# Side-chain swaps in a nanobody against an IPT/TIG domain-containing protein

The target was an IPT/TIG domain-containing protein from Betaproteobacteria.

Target sequence: MNFLKLRRVVWATLFVCGTAMAAPHASVPSVATVGRPVAVTGGGFNPGALISVRVTGPGDTVSMAAVVVAADGSLTHTLVVAQDGAHRVQLLLADGSAATPELLFQATR

Starting nanobody, numbered sequentially: DVQLVESGGGLVQPGGSLRLSCAASESIAGVDLMAWYRQGPGEQRELVAVIESDGSPKYADSVKGRFTISRDNAKNMVYLLMSNLRPEDTAVYYCNRDGEGPWGQGTQVTVSS

Predicted starting complex, target first:
């Protein structure tokens, strides 16, 4: 009977608390279909924080959505765009400052 | 299209209170999250408070303990009770539902002696 696994389990539980300090990050597919869901995902946020998802589309159209960060510091948001062309997505802190770099995707028909 | 109309703003002294209202043209009962934003002169639009469909509120740190968001799904209303107002709370306040179109006119709140 190998007892080494018990020692590893104890060590693993002690390391989980350190990851909350990672820098915020986000991801979106680089290509999307007009009228179909697009998933915006992210992590490294403070749990329970308020985040705005700003989407800027063709003709400088802007939409905003509010998201509450999950208990593990992650977030997900589904968006649907109405126009083909270049879109920019940025996650903002509650005060309106950038939380992440701007992301780009192309919407096609 | 859902239209959102903000009201209840005005001029108040520091330490004063106001209650903002947001009337929706369609049912908000199925809307997962309703929000209040504000924008001061020359400033970025700031997320102030959100309220989830189950009534759970969240606040920006700048307003915690002073502002209370609530929703009345039966009346299609969202409220923002603002207490202990400060000059930095001066802004146009906007109601928003997730992903909805252009911003409305908003309601002006001015905190000045």

All structures and binding effects described here were computed, not measured.

## Step 1: p.Gly99Gln

Binding was modelled for p.Gly99Gln in CDR3, and the swap helped. Gly99 had made a backbone-to-backbone hydrogen bond with target Met64, which Gln99 only grazed. However, binder Tyr37 now rested against Met64, and binder Asn96 hydrogen-bonded to its backbone. The benefit may have been indirect, with the less flexible glutamine settling the loop differently. This variant became the template for further swaps.

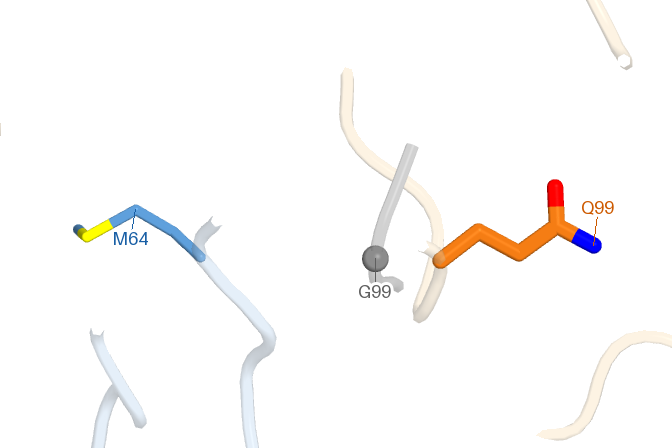
The p.Gly99Gln swap beside target Met64, with the old side chain gray, the new one orange and the target blue. Here and below, any dashes link polar atoms that lie close in one sampled model; a bond that most other predictions lack is treated as absent in the text.

## Step 2: p.Val50Phe/p.Lys58Met

When p.Val50Phe/p.Lys58Met went into CDR2, predicted affinity fell sharply. In the template, both binder residues leaned on target Leu50, and Lys58 also reached target Val68. The variant could not be placed reliably, so no new contacts explained the loss. The ring may have been too bulky, but neither swap was isolated, and both were dropped.

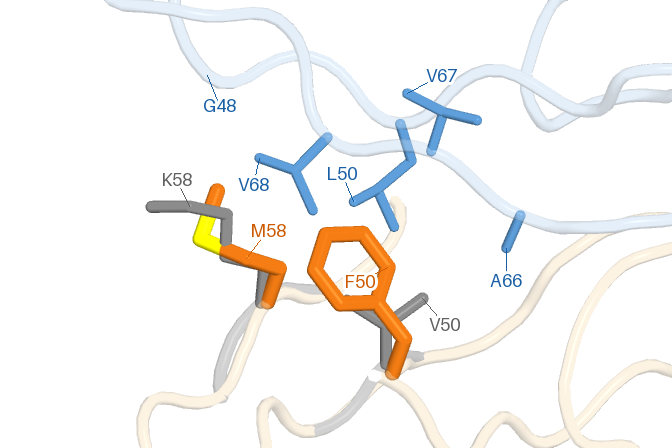
The p.Val50Phe/p.Lys58Met swaps, overlaid on the template's pose near target Leu50, Ala66 and Val68.

## Step 3: p.Val50Ile/p.Tyr59Val

The p.Val50Ile/p.Tyr59Val variant, also altered in CDR2, was predicted to bind worse. Ile50 kept valine's contact with target Leu50 and added target Val68, while binder position 59 only brushed Leu50 before and after. Binder Asp98 also settled against target Ala65. Added contacts thus did not guarantee a better design, and the template stood.

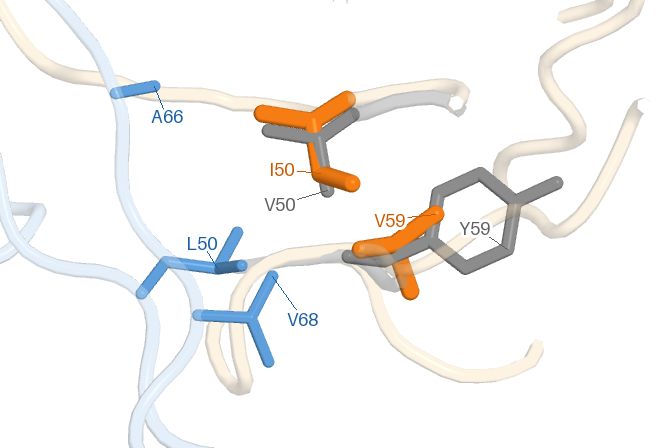
The p.Val50Ile/p.Tyr59Val swaps with target Leu50, Ala66 and Val68.

## Step 4: p.Asp98Thr

Evaluated next, p.Asp98Thr in CDR3 hurt predicted binding. Asp98 had scarcely reached target Ala65 and His77, whereas Thr98 lay against Ala65. Losing the acidic group near His77 may have outweighed that gain, though the contacts left the cause unclear. Asp98 stayed.

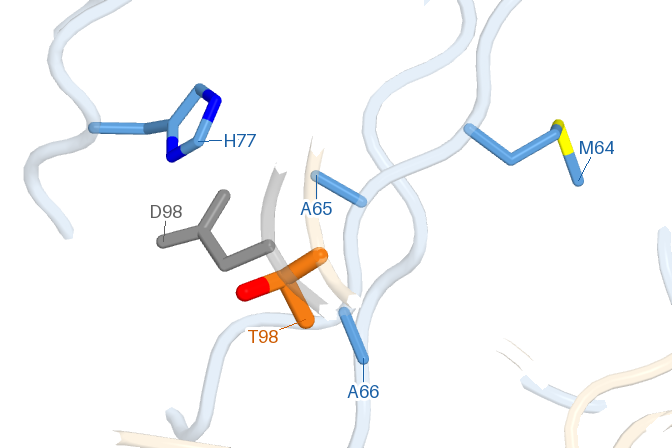
The p.Asp98Thr swap with target Ala65 and His77.

## Step 5: p.Val50Thr

With p.Val50Thr in the binder, computed affinity dropped steeply, and no dependable pose emerged. Threonine is nearly valine's shape but carries a hydroxyl in place of a methyl group. This lone swap therefore suggested that the spot against target Leu50 needed a nonpolar surface. The template kept valine.

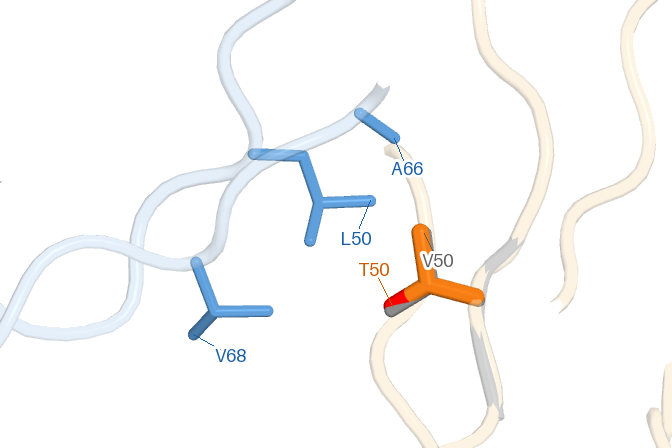
The p.Val50Thr swap, overlaid on the template's pose near target Leu50, Ala66 and Val68.

## Step 6: p.Asp98Ile

As for the p.Asp98Ile variant, it was predicted to bind about the same. The nanobody took a different pose, with Ile98 against target Ser52 and Met64, whereas aspartate had skirted Ala65 and His77. The result thus said little about isoleucine at the original site, and the swap was not kept.

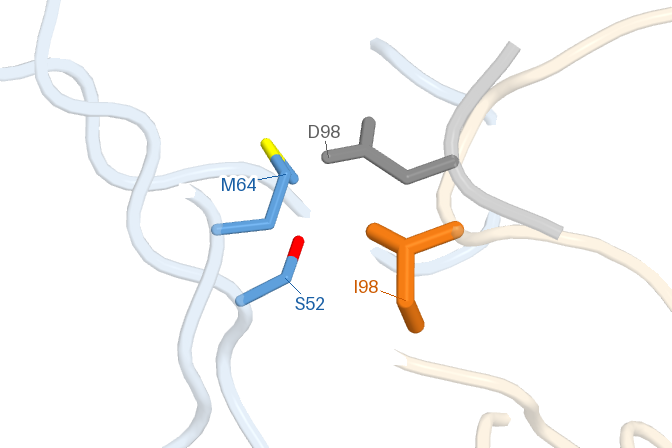
The p.Asp98Ile swap near target Ser52 and Met64, with the template overlaid on the variant's pose.

## Step 7: p.Val50Tyr/p.Glu100Thr

Binding was computed for p.Val50Tyr/p.Glu100Thr, and the pair hurt it badly. Binder Val50 had sat against target Leu50, while Glu100 in CDR3 had skimmed target Ser63, Leu79 and Val80. The variant had no trustworthy pose and was discarded. An aromatic ring at binder position 50 was again suspect, though Thr100 could have contributed.

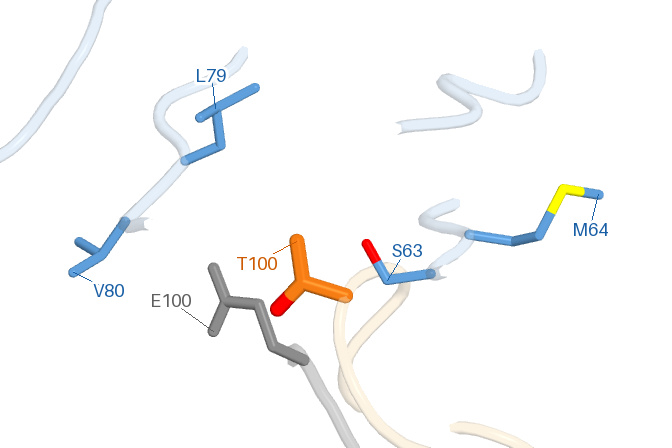
The p.Glu100Thr swap, overlaid on the template's pose near target Ser63, Leu79 and Val80.

## Step 8: p.Tyr59Gly

When p.Tyr59Gly was introduced, predicted affinity held. Tyrosine and glycine alike made only glancing contact with target Leu50, so the ring apparently offered the interface little. This hinted that Ile50 had been the costlier swap in step 3. The template was unchanged.

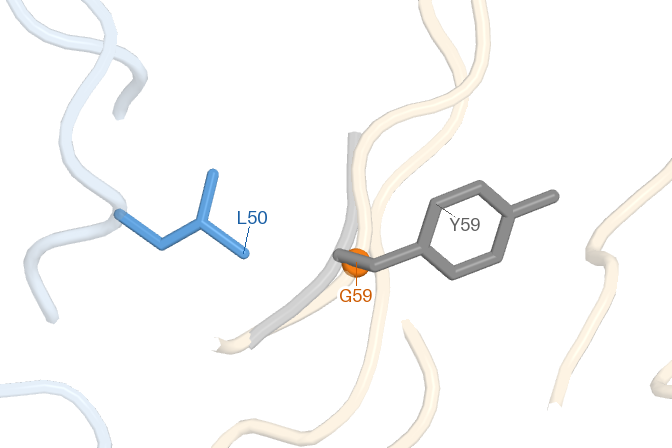
The p.Tyr59Gly swap with target Leu50.

## Step 9: p.Leu33Asp/p.Asp98Ser

The p.Leu33Asp/p.Asp98Ser variant was predicted to bind far worse and yielded no convincing pose. Leu33 in CDR1 had covered target Ala66, while binder Asp98 had been peripheral. Placing a charge against nonpolar Ala66 was a plausible cause, but the two effects could not be separated. Neither swap was retained.

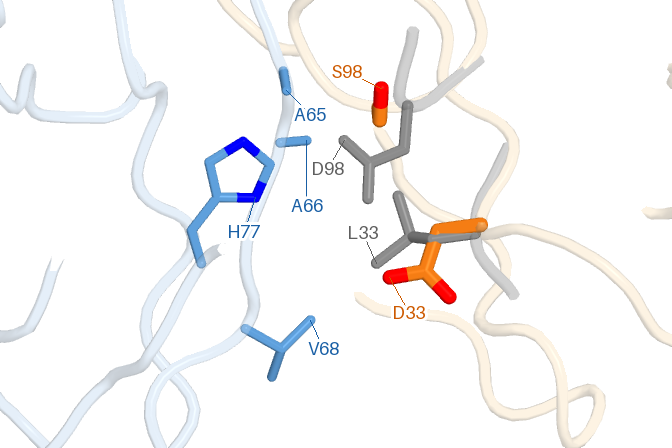
The p.Leu33Asp/p.Asp98Ser swaps, overlaid on the template's pose near target Ala65, Ala66, Val68 and His77.

## Step 10: p.Val50Leu

Modelling p.Val50Leu indicated that it hurt binding. The new leucine touched target Val68 as well as target Leu50, but binder Asn96 lost its hydrogen bond to the backbone of target Met64. Even one extra carbon may have nudged the interface out of alignment. Valine remained.

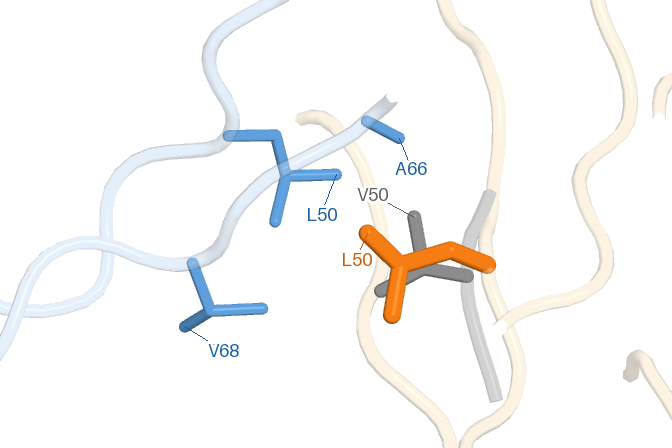
The p.Val50Leu swap with target Leu50, Ala66 and Val68.

## Step 11: p.Asn96Phe/p.Glu100Lys

With p.Asn96Phe/p.Glu100Lys in CDR3, computed affinity stayed about level. Neither new residue found a lasting partner, so Asn96's hydrogen bond and Glu100's faint contacts disappeared. Binder Tyr37 also left target Met64, and binder Lys58 left target Leu50. The contacts did not explain why these losses cost so little. The pair was set aside.

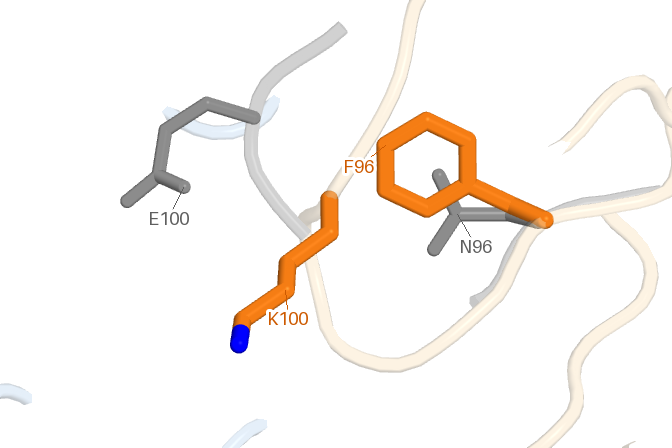
The p.Asn96Phe/p.Glu100Lys swaps, with the template overlaid on the variant's pose.

## Step 12: p.Lys58Gln

The p.Lys58Gln variant was expected to bind about as well as the template. Like lysine, glutamine lay across target Leu50 and Val68, suggesting that the side chain's carbon stretch mattered more than its charge. Binder Asp98 gained contact with target Ala65, without evident benefit. Lysine was retained.

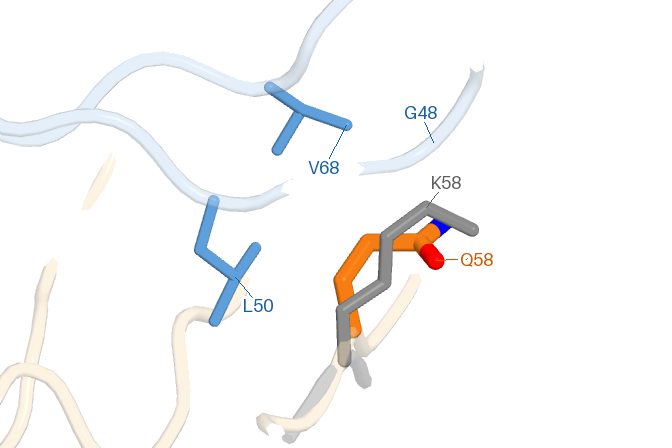
The p.Lys58Gln swap with target Gly48, Leu50 and Val68.

## Step 13: p.Val50Pro

Binding was predicted for p.Val50Pro, which hurt it severely. Valine's fit against target Leu50 gave way to an uncertain placement of the whole binder. Although small and nonpolar, proline restricts the backbone and lacks an amide hydrogen, so it may have distorted the local structure. It was rejected.

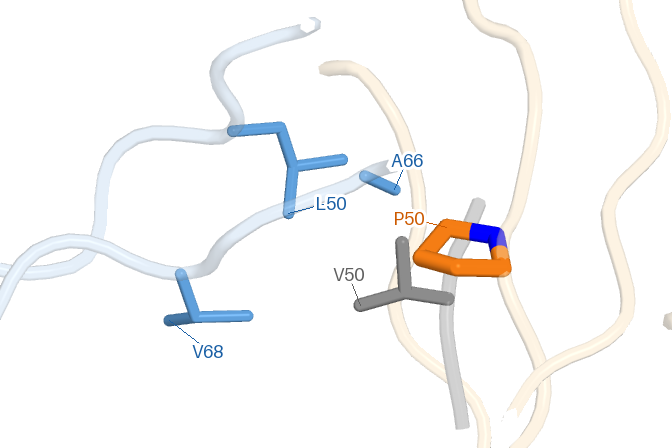
The p.Val50Pro swap, overlaid on the template's pose near target Leu50, Ala66 and Val68.

## Step 14: p.Asp98Glu/p.Glu100Phe

When p.Asp98Glu/p.Glu100Phe went into CDR3, predicted affinity rose greatly. Both original residues had hardly met the target. Glu98, one carbon longer than aspartate, lay against target Ala65 and hydrogen-bonded to His77. Phe100 nestled among target Val55, Thr61, Val62, Ser63 and Val81, a valine-rich patch suited to a nonpolar ring.

Binder Gly101 also gained a backbone-to-backbone hydrogen bond with target Val62, while binder Lys58 lost touch with target Leu50. This step could not divide the credit between the swaps, and both entered the template.

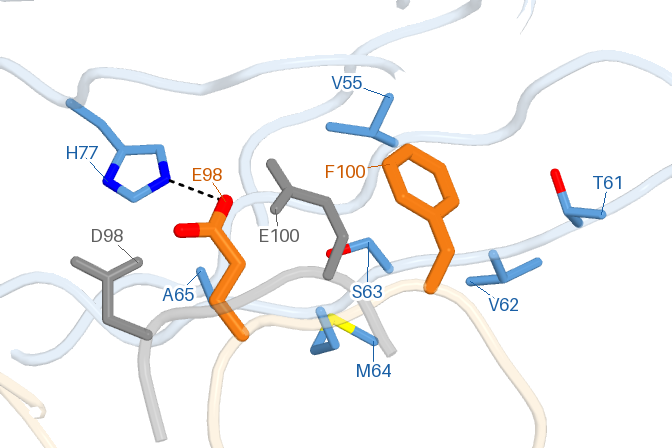
The p.Asp98Glu/p.Glu100Phe swaps with target Val55, Thr61, Val62, Ser63, Ala65 and His77.

## Step 15: p.Leu33Asn

The p.Leu33Asn variant was predicted to bind better. Where leucine had simply rested on target Ala66, asparagine hydrogen-bonded to its backbone. A neutral amide can donate such a bond, unlike the charged aspartate of step 9, which may explain the contrast. Binder Leu47 gained contact with target Ile51, and binder Val50 with target Ala66 and Val68, although binder Gln44 left target Gly96. Asn33 joined the template.

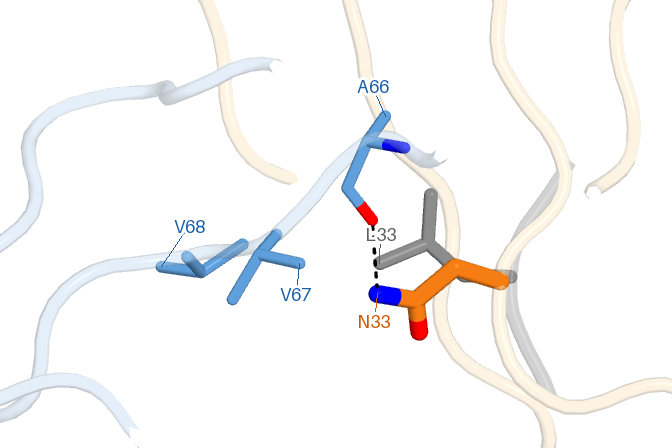
The p.Leu33Asn swap with target Ala66, Val67 and Val68.

## Step 16: p.Phe100Gly

Binding was modelled for p.Phe100Gly, and the swap hurt it greatly. Glycine made no stable contact in place of the ring, and binder Gly101 lost its bond to target Val62. Binder Glu98 gained packing against target His77 but left Ala65. These losses suggested that Phe100 anchored the loop, though glycine's flexibility may have added to the damage. Phenylalanine stayed.

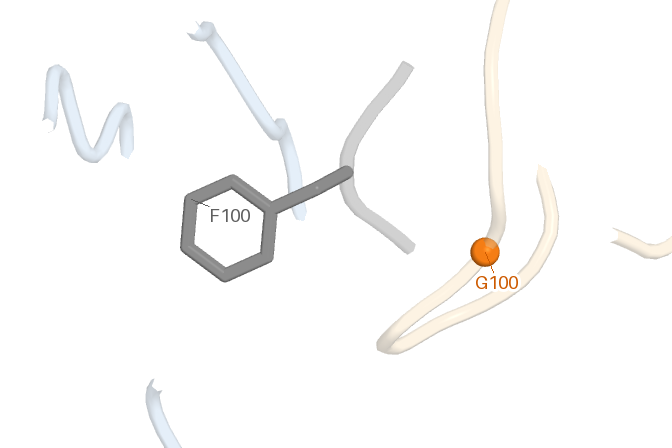
The p.Phe100Gly swap, with the template overlaid on the variant's pose.

## Taken together: p.Leu33Asn/p.Asp98Glu/p.Gly99Gln/p.Glu100Phe

The best design combined the swaps from steps 1, 14 and 15. It had a confidently modelled interface and was predicted to bind far better than the starting nanobody.

Final sequence: DVQLVESGGGLVQPGGSLRLSCAASESIAGVDNMAWYRQGPGEQRELVAVIESDGSPKYADSVKGRFTISRDNAKNMVYLLMSNLRPEDTAVYYCNREQFGPWGQGTQVTVSS

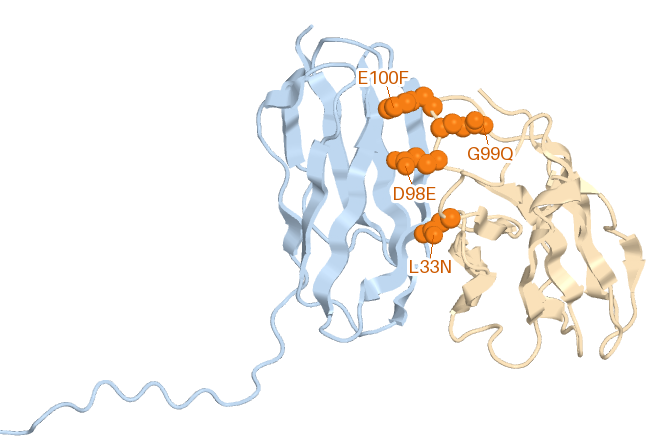
The whole final complex, with the target pale blue, the binder pale orange and side chains that differ from the start as orange spheres.

The predictions favored a binder that followed the target strand from Thr61 to Val68, hydrogen-bonding to it through Asn33, Asn96 and the backbones of Gln99 and Gly101. They favored a neutral amide at binder position 33, glutamine over glycine at 99, and an aromatic anchor at 100 paired with a glutamate at 98 long enough to reach target His77.

Binder Val50 suited the nonpolar patch of target Leu50, Ala66 and Val68 better than any replacement tried. Framework residues Tyr37, Glu46, Leu47 and Trp103 also carried the interface but were never varied, while binder positions 58 and 59 tolerated glutamine and glycine, respectively. The predictions argued against larger, polar or proline residues at binder position 50, threonine at 98, removal of the ring at 100 and, less certainly, a negative charge at 33.